The target is a bacterial transcriptional regulator of the XRE family, possibly just one domain of it. Its sequence: MKLYGYRGKSNISGLRIRQARVKRKFSQEDLAKKLQLIGLDITQKTISNIENGNRIVPDYELQFYAKVLQVGILWLLGMTDDKS

The site is mostly helical, with exposed hydrophobic side chains among lysines and glutamines. The binder is a nanobody, numbered sequentially rather than by an antibody scheme, and it starts as: QVQLVESGGGPVEAGGSLRLSCAASGRTSSILFMAWFRQAPGKEREFLSVLNVRTGYASIADSVKGRFTMSRDPAKITVYLQMNGLKPEDTAVYYCAAMNNEEAVVDGDPKHVDDWGQGTQVTVSS

All structures and outcomes here come from computational prediction, and real binding may differ. Every edit is to the binder, and each design is built on and compared with the current lead, initially the starting sequence.

What is your view: does affinity go up or down with valine in place of Leu51, histidine in place of Asn52, phenylalanine in place of Tyr57 and leucine in place of Val106? Leu51 grazes target Leu37, Asn52 hydrogen-bonds to its backbone, and Tyr57 rests on it and Gln36. Val106 meets target Val68 and makes a backbone hydrogen bond to Lys34.

Prediction: Far down. No reliable pose emerges, so no single edit can be blamed.

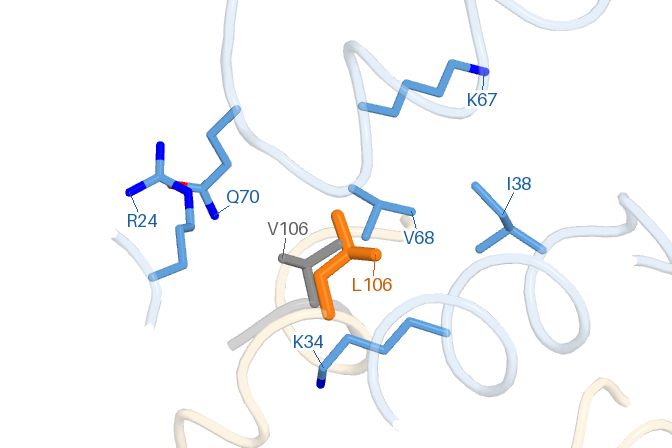
Leucine (orange) in place of Val106 (gray), with target residues including Lys34 and Val68 in blue. In every panel, a dashed line is a polar contact in that particular model; only those that persist from model to model count as bonds in the text.

Tighter, looser or the same with histidine in place of Phe33, arginine in place of Asn100, phenylalanine in place of Glu102 and leucine in place of Val105? Phe33 covers target Leu37 and Ile38, and Val105 touches Leu37. Glu102 lies against target Ile38 and forms a salt bridge with Lys67, while Asn100 has no steady partner.

Prediction: Looser. The pose is uncertain, but polar histidine may suit the hydrophobic patch poorly.

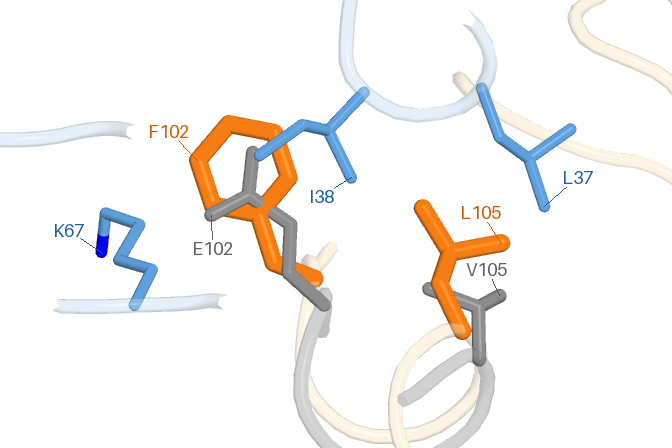
Phenylalanine in place of Glu102 and leucine in place of Val105, with target Leu37, Ile38 and Lys67.

How is binding affected by serine in place of Val50, arginine in place of Leu51, aspartate in place of Asn52 and glycine in place of Glu102? The first three adjoin target Leu37, and Glu102 pairs with Lys67.

Prediction: Very negatively. No dependable pose results, perhaps because polar and charged groups now surround a leucine.

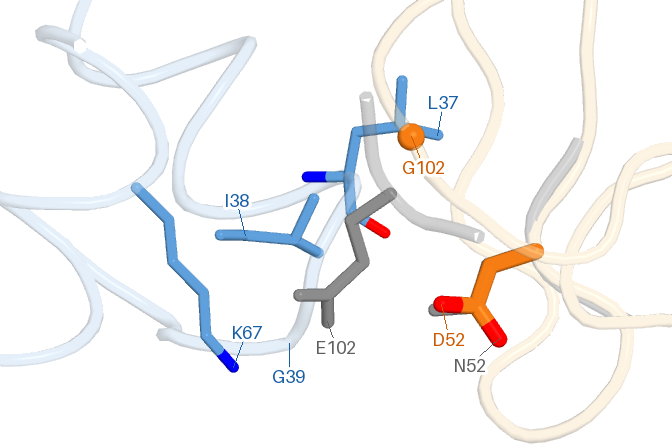
Aspartate in place of Asn52 and glycine in place of Glu102, overlaid on the earlier pose, with target Leu37 and Lys67.

Do isoleucine in place of Val106 and tyrosine in place of Gly108 push affinity up or down? Val106 contacts target Lys34 and Val68, while Gly108 has no lasting contact.

Prediction: Far up, and this becomes the current lead. Ile106 keeps the backbone bond and packs against target Gln70, while Tyr108 brushes Lys34 and Leu37. Binder Ser59 gains target Leu37, though Phe33 loses Ile38. The larger side chains may fill the interface's edge, but their shares cannot be separated.

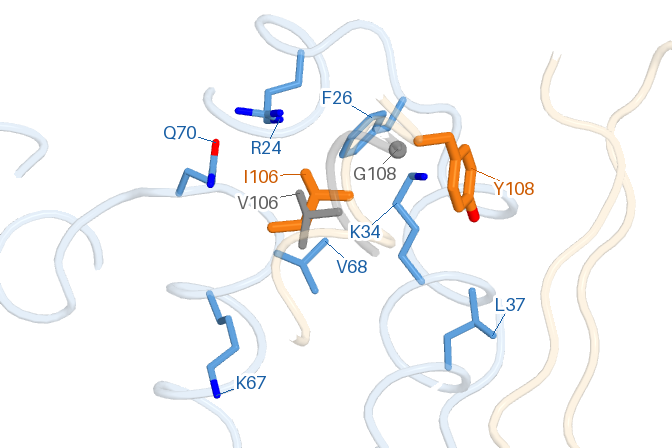
Isoleucine in place of Val106 and tyrosine in place of Gly108, with target Lys34, Leu37 and Gln70.

What is your verdict on isoleucine in place of Phe33 and glutamate in place of Tyr108? Phe33 leans on target Leu37, and Tyr108 skims Lys34 and Leu37.

Prediction: Much looser. The pose is unreliable; losing both rings may leave target Leu37 poorly covered.

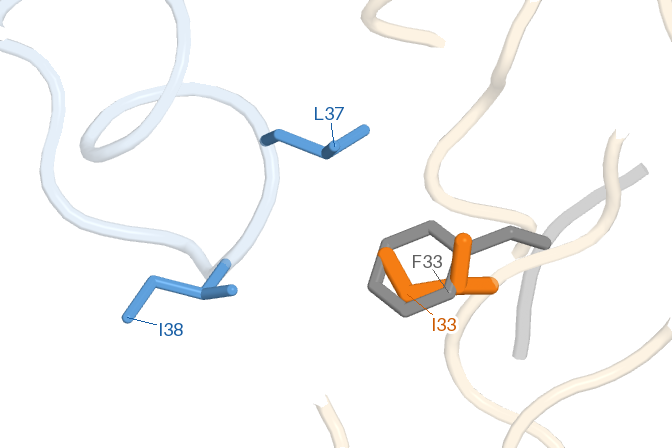
Isoleucine in place of Phe33, with target Leu37 and Ile38.

How does binding respond to tryptophan in place of Glu102 and tyrosine in place of Ile106? Glu102 contacts target Ile38 and Lys67, and Ile106 contacts Lys34 and Gln70.

Prediction: Very negatively. Trp102 keeps the packing without the salt bridge, and binder Ser59 leaves target Leu37. Tyr106 adds packing and a hydrogen bond to the backbone at target Lys67, so extra contacts need not help. These rings may be too bulky together.

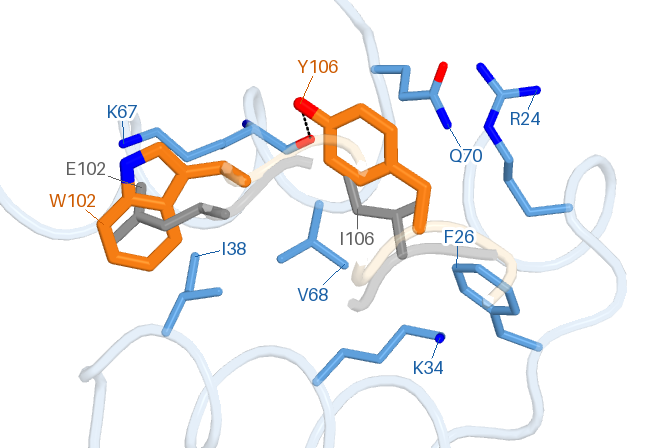
Tyrosine in place of Ile106 and tryptophan in place of Glu102, with target Ile38, Lys67 and Gln70.

Which way does affinity move with leucine in place of Val50, tryptophan in place of Asn52, glutamate in place of Tyr57 and histidine in place of Tyr108? All the old residues border target Leu37.

Prediction: Sharply down. No trustworthy pose forms, possibly because of crowding and new charge around that leucine.

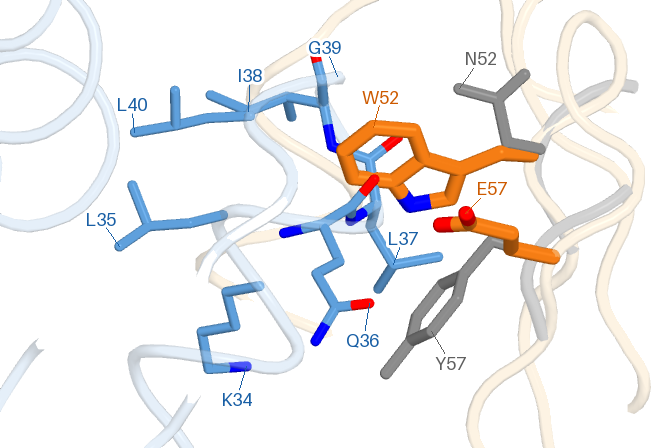
Glutamate in place of Tyr57 and tryptophan in place of Asn52, overlaid on the earlier pose, with target Gln36 and Leu37.

Is binding tighter, looser or the same with phenylalanine in place of Tyr57 and tyrosine in place of Glu102? Tyr57 covers target Gln36 and Leu37, and Glu102 contacts Ile38 and Lys67.

Prediction: About the same, so the current lead stays. Phe57 keeps the same partners, and Tyr102 packs only on target Lys67. Neither the hydroxyl at 57 nor the salt bridge seems essential, though the edits could offset each other.

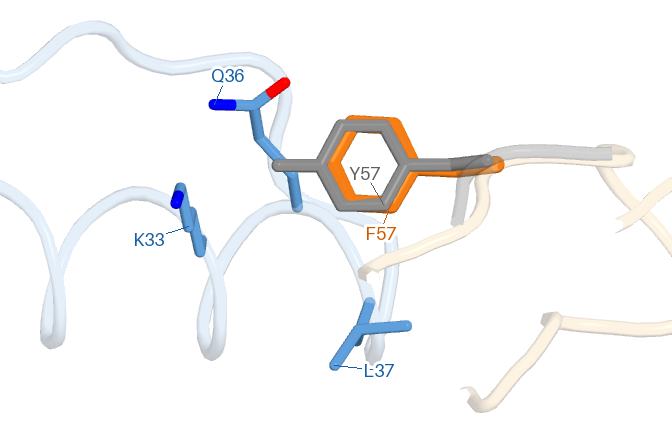
Phenylalanine in place of Tyr57, with target Lys33, Gln36 and Leu37.

What happens to binding with tyrosine in place of Phe33, tyrosine in place of Glu103, proline in place of Val105 and valine in place of Ile106? Phe33 and Val105 touch target Leu37, and Glu103 and Ile106 reach Gln70, the former only faintly. Val105 and Ile106 both make backbone hydrogen bonds to target Lys34.

Prediction: It suffers greatly. Tyr33 keeps target Leu37, Val106 meets Val68 and Gln70, and Tyr108 gains a hydrogen bond to Lys34, but Tyr103 has no steady partner. Pro105 adds target Ile38 yet loses its backbone bond. Lacking an amide hydrogen, proline is a plausible contributor.

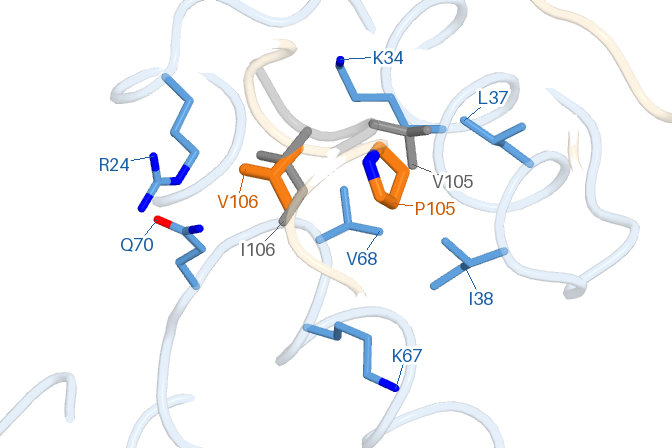
Valine in place of Ile106 and proline in place of Val105, with target Lys34, Leu37 and Ile38.

Would you expect affinity to rise or fall with leucine in place of Val105 and leucine in place of Ile106? Both old residues bond to target Lys34, and they pack on Leu37 and Gln70 respectively.

Prediction: It falls steeply. Those contacts survive and Leu106 adds target Val68, although binder Ser59 loses Leu37. The contacts explain little; side chains branched close to the backbone may shape this loop better.

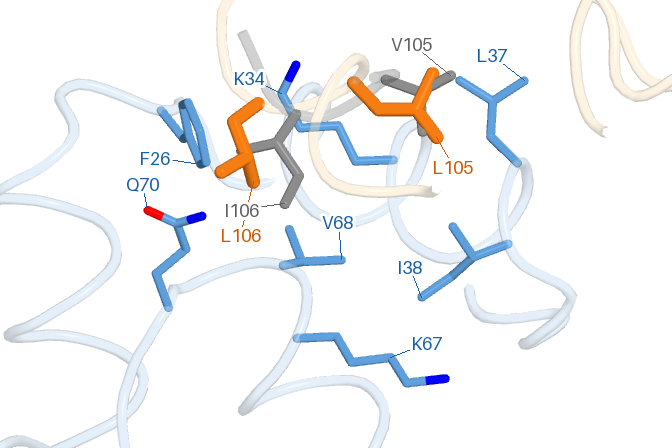
Leucine in place of both Ile106 and Val105, with target Lys34, Leu37, Val68 and Gln70.

Tighter, looser or unchanged with valine in place of Phe33, histidine in place of Arg54, glutamate in place of Tyr57 and tyrosine in place of Ile106? Phe33 and Tyr57 flank target Leu37, Arg54 grazes Gly39, and Ile106 contacts Lys34 and Gln70.

Prediction: Far looser. The pose is doubtful, conceivably because both rings flanking target Leu37 are gone.

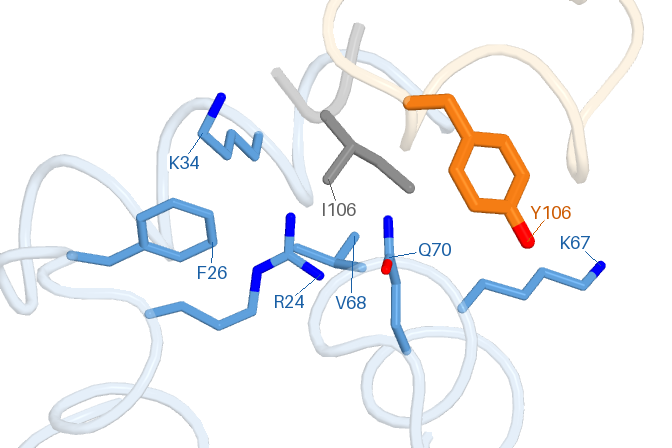
Tyrosine in place of Ile106, with target Lys34, Lys67 and Gln70.

How is binding affected by valine in place of Ile106 and serine in place of Tyr108? Ile106 contacts target Lys34 and Gln70, and Tyr108 lightly touches Lys34 and Leu37.

Prediction: Negatively. Val106 keeps its contacts and adds target Val68, but Ser108 has no steady partner and Ser59 loses Leu37. This nearly reverses the earlier gain, suggesting that bulk here matters.

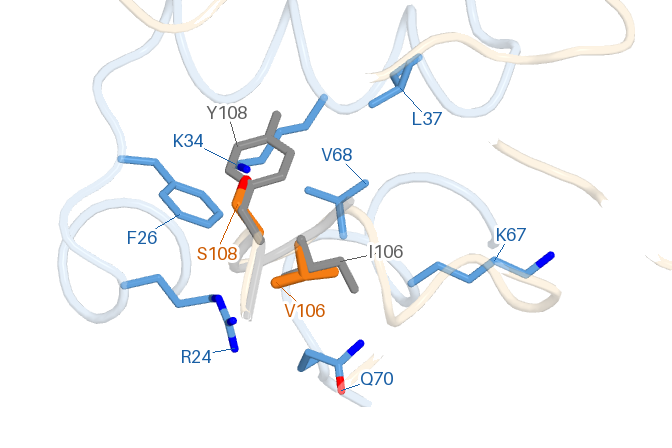
Valine in place of Ile106 and serine in place of Tyr108, with target Lys34, Leu37 and Val68.

Do you think valine in place of Phe33 and leucine in place of Asn52 raise or lower affinity? Phe33 packs on target Leu37, and Asn52 bonds to its backbone.

Prediction: They lower it greatly. No credible pose remains. Valine is shorter and leucine's side chain cannot hydrogen-bond, so both holds probably weaken.

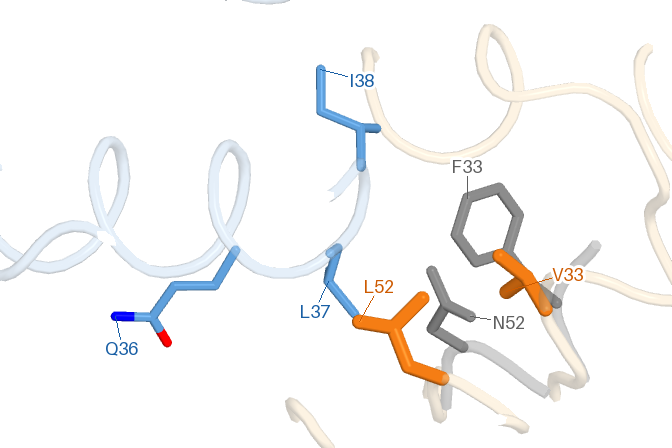
Leucine in place of Asn52 and valine in place of Phe33, with target Gln36, Leu37 and Ile38.

How would you judge leucine in place of Asn52, lysine in place of Arg54, phenylalanine in place of Tyr57 and leucine in place of Glu102? In order, the old residues contact the target at Leu37's backbone, Gly39 (faintly), Gln36 and Leu37, and Ile38 and Lys67.

Prediction: Much looser. Leu52 packs on target Leu37 without the hydrogen bond, a possible cause, and Lys54 loses touch. Phe57 adds target Lys33, and the salt bridge to Lys67 passes to binder Glu103.

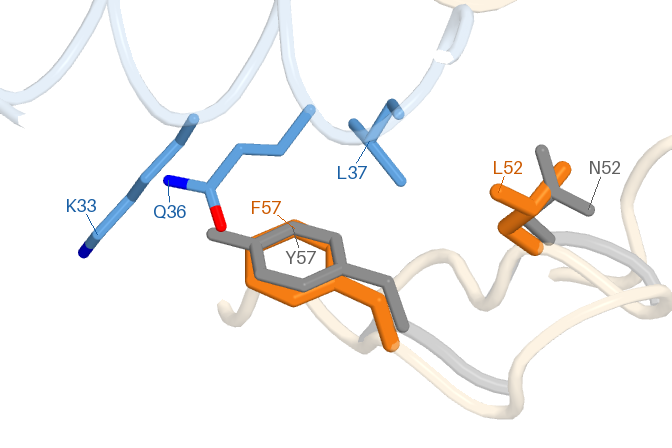
Phenylalanine in place of Tyr57 and leucine in place of Asn52, with target Lys33, Gln36 and Leu37.

How does binding fare with valine in place of Phe33, serine in place of Arg54, valine in place of Tyr57 and asparagine in place of Tyr108? The rings all border target Leu37, and Arg54 skims Gly39.

Prediction: Worse. Val33 hardly reaches target Leu37, Val57 keeps only Gln36, and Ser54 and Asn108 lack steady partners. Binder Ala58 and Ser59 pick up target Lys33, apparently too little to compensate.

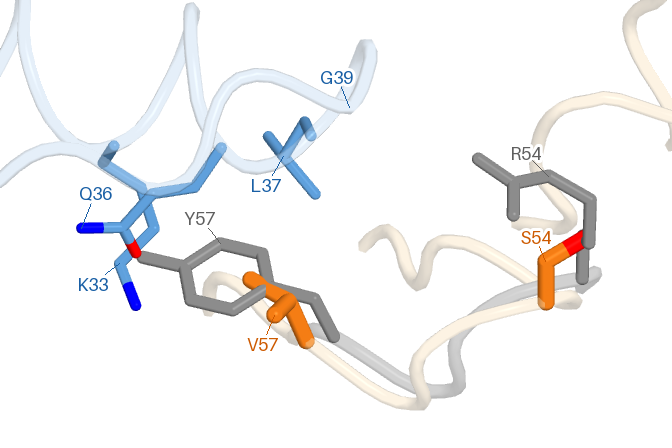
Valine in place of Tyr57 and serine in place of Arg54, with target Gln36, Leu37 and Gly39.

Up or down for affinity with phenylalanine in place of Tyr57, phenylalanine in place of Glu102, valine in place of Ile106 and leucine in place of Tyr108? In order, the old residues meet target Gln36 and Leu37, Ile38 and Lys67, Lys34 and Gln70, and, lightly, Lys34 and Leu37.

Prediction: Down. Both phenylalanines keep the packing, though the salt bridge goes. Val106 trades target Gln70 for Val68, and Leu108 only brushes Lys34. Shrinking 106 and 108 may again be the cost.

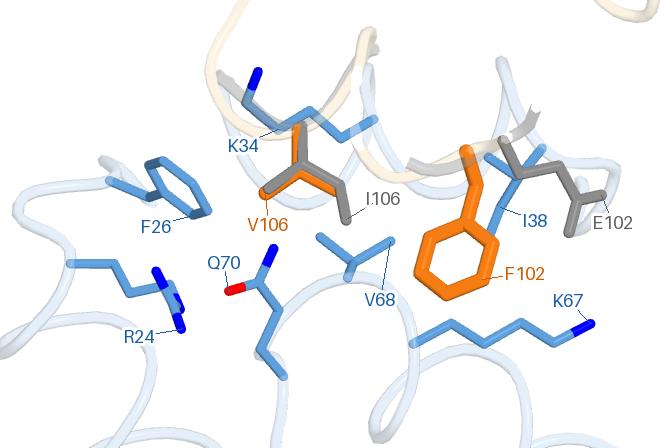
Valine in place of Ile106 and phenylalanine in place of Glu102, with target Ile38, Lys67 and Val68.

What is your call on phenylalanine in place of Tyr57, phenylalanine in place of Met99, tyrosine in place of Asn100 and asparagine in place of His112? Only Tyr57 steadily touches the target, at Gln36 and Leu37.

Prediction: Tighter, making this the current lead. Phe57 keeps its partners, and the other new residues still make no steady contact. Binder Phe33 regains target Ile38 and Asp107 forms a salt bridge with Arg24, while Ser59 loses Leu37 and Ile106 loses Gln70. The CDR3 edits may act indirectly by reshaping their loop.

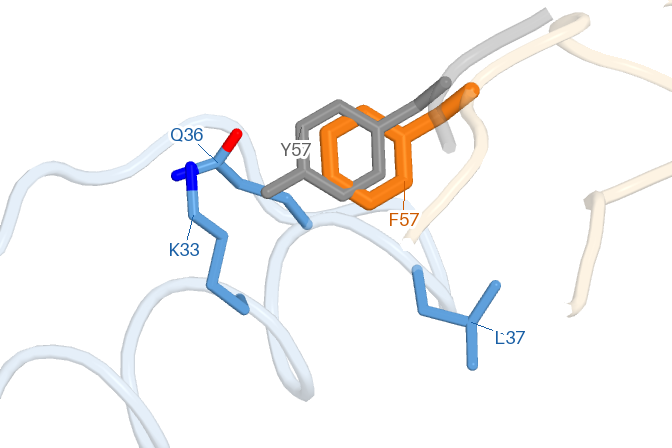
Phenylalanine in place of Tyr57, with target Lys33, Gln36 and Leu37.

How is binding affected by isoleucine in place of Phe33 and leucine in place of Tyr108? Phe33 covers target Leu37 and Ile38, and Tyr108 grazes Lys34 and Leu37.

Prediction: Negatively. Ile33 scarcely reaches its partners, Leu108 has none, and Asp107 loses target Arg24, although binder Asn52 and Val105 gain contacts. Hydrophobicity without a ring's reach seems insufficient.

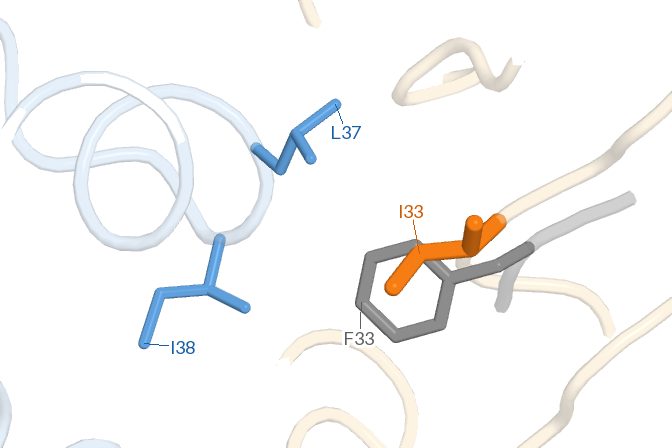
Isoleucine in place of Phe33, with target Leu37 and Ile38.

Does affinity go up or down with leucine in place of Phe57 and arginine in place of Glu103? Phe57 rests on target Gln36 and Leu37, and Glu103 just reaches Lys67.

Prediction: Far down. Leu57 keeps only target Gln36, Arg103 grazes Gln70, and Asp107 loses Arg24. Uncovering Leu37 and adding positive charge near Lys67 could both contribute.

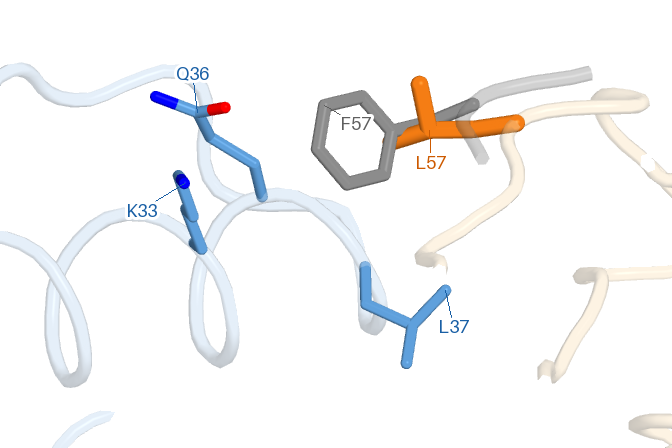
Leucine in place of Phe57, with target Lys33, Gln36 and Leu37.

The best design carries Phe57, Phe99, Tyr100, Ile106, Tyr108 and Asn112. It is predicted to bind far better than the start, with a confidently modelled interface. Its sequence: QVQLVESGGGPVEAGGSLRLSCAASGRTSSILFMAWFRQAPGKEREFLSVLNVRTGFASIADSVKGRFTMSRDPAKITVYLQMNGLKPEDTAVYYCAAFYNEEAVIDYDPKNVDDWGQGTQVTVSS

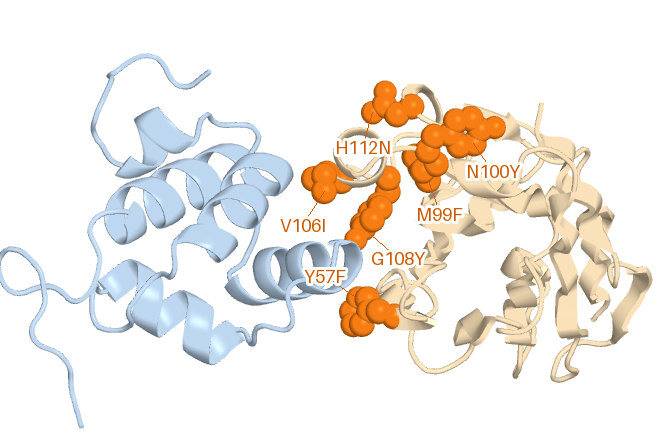
The final complex, target pale blue and binder pale orange, with side chains that differ from the start as orange spheres.

The predictions favor a binder that encloses target Leu37 and neighboring Ile38, using rings at 33 and 57, compact valines at 50 and 105, and Asn52 to bond with Leu37's backbone. They favor isoleucine at 106, bonded through its backbone to target Lys34 and packed on Val68, together with tyrosine at 108. Binder Glu102 and Asp107 complement target Lys67 and Arg24, though the Glu102 salt bridge appears replaceable. Most of this evidence comes from combined edits, but it argues against shrinking the rings, replacing Asn52, putting charge beside target Leu37, and using leucine or proline at 105 or leucine or tyrosine at 106.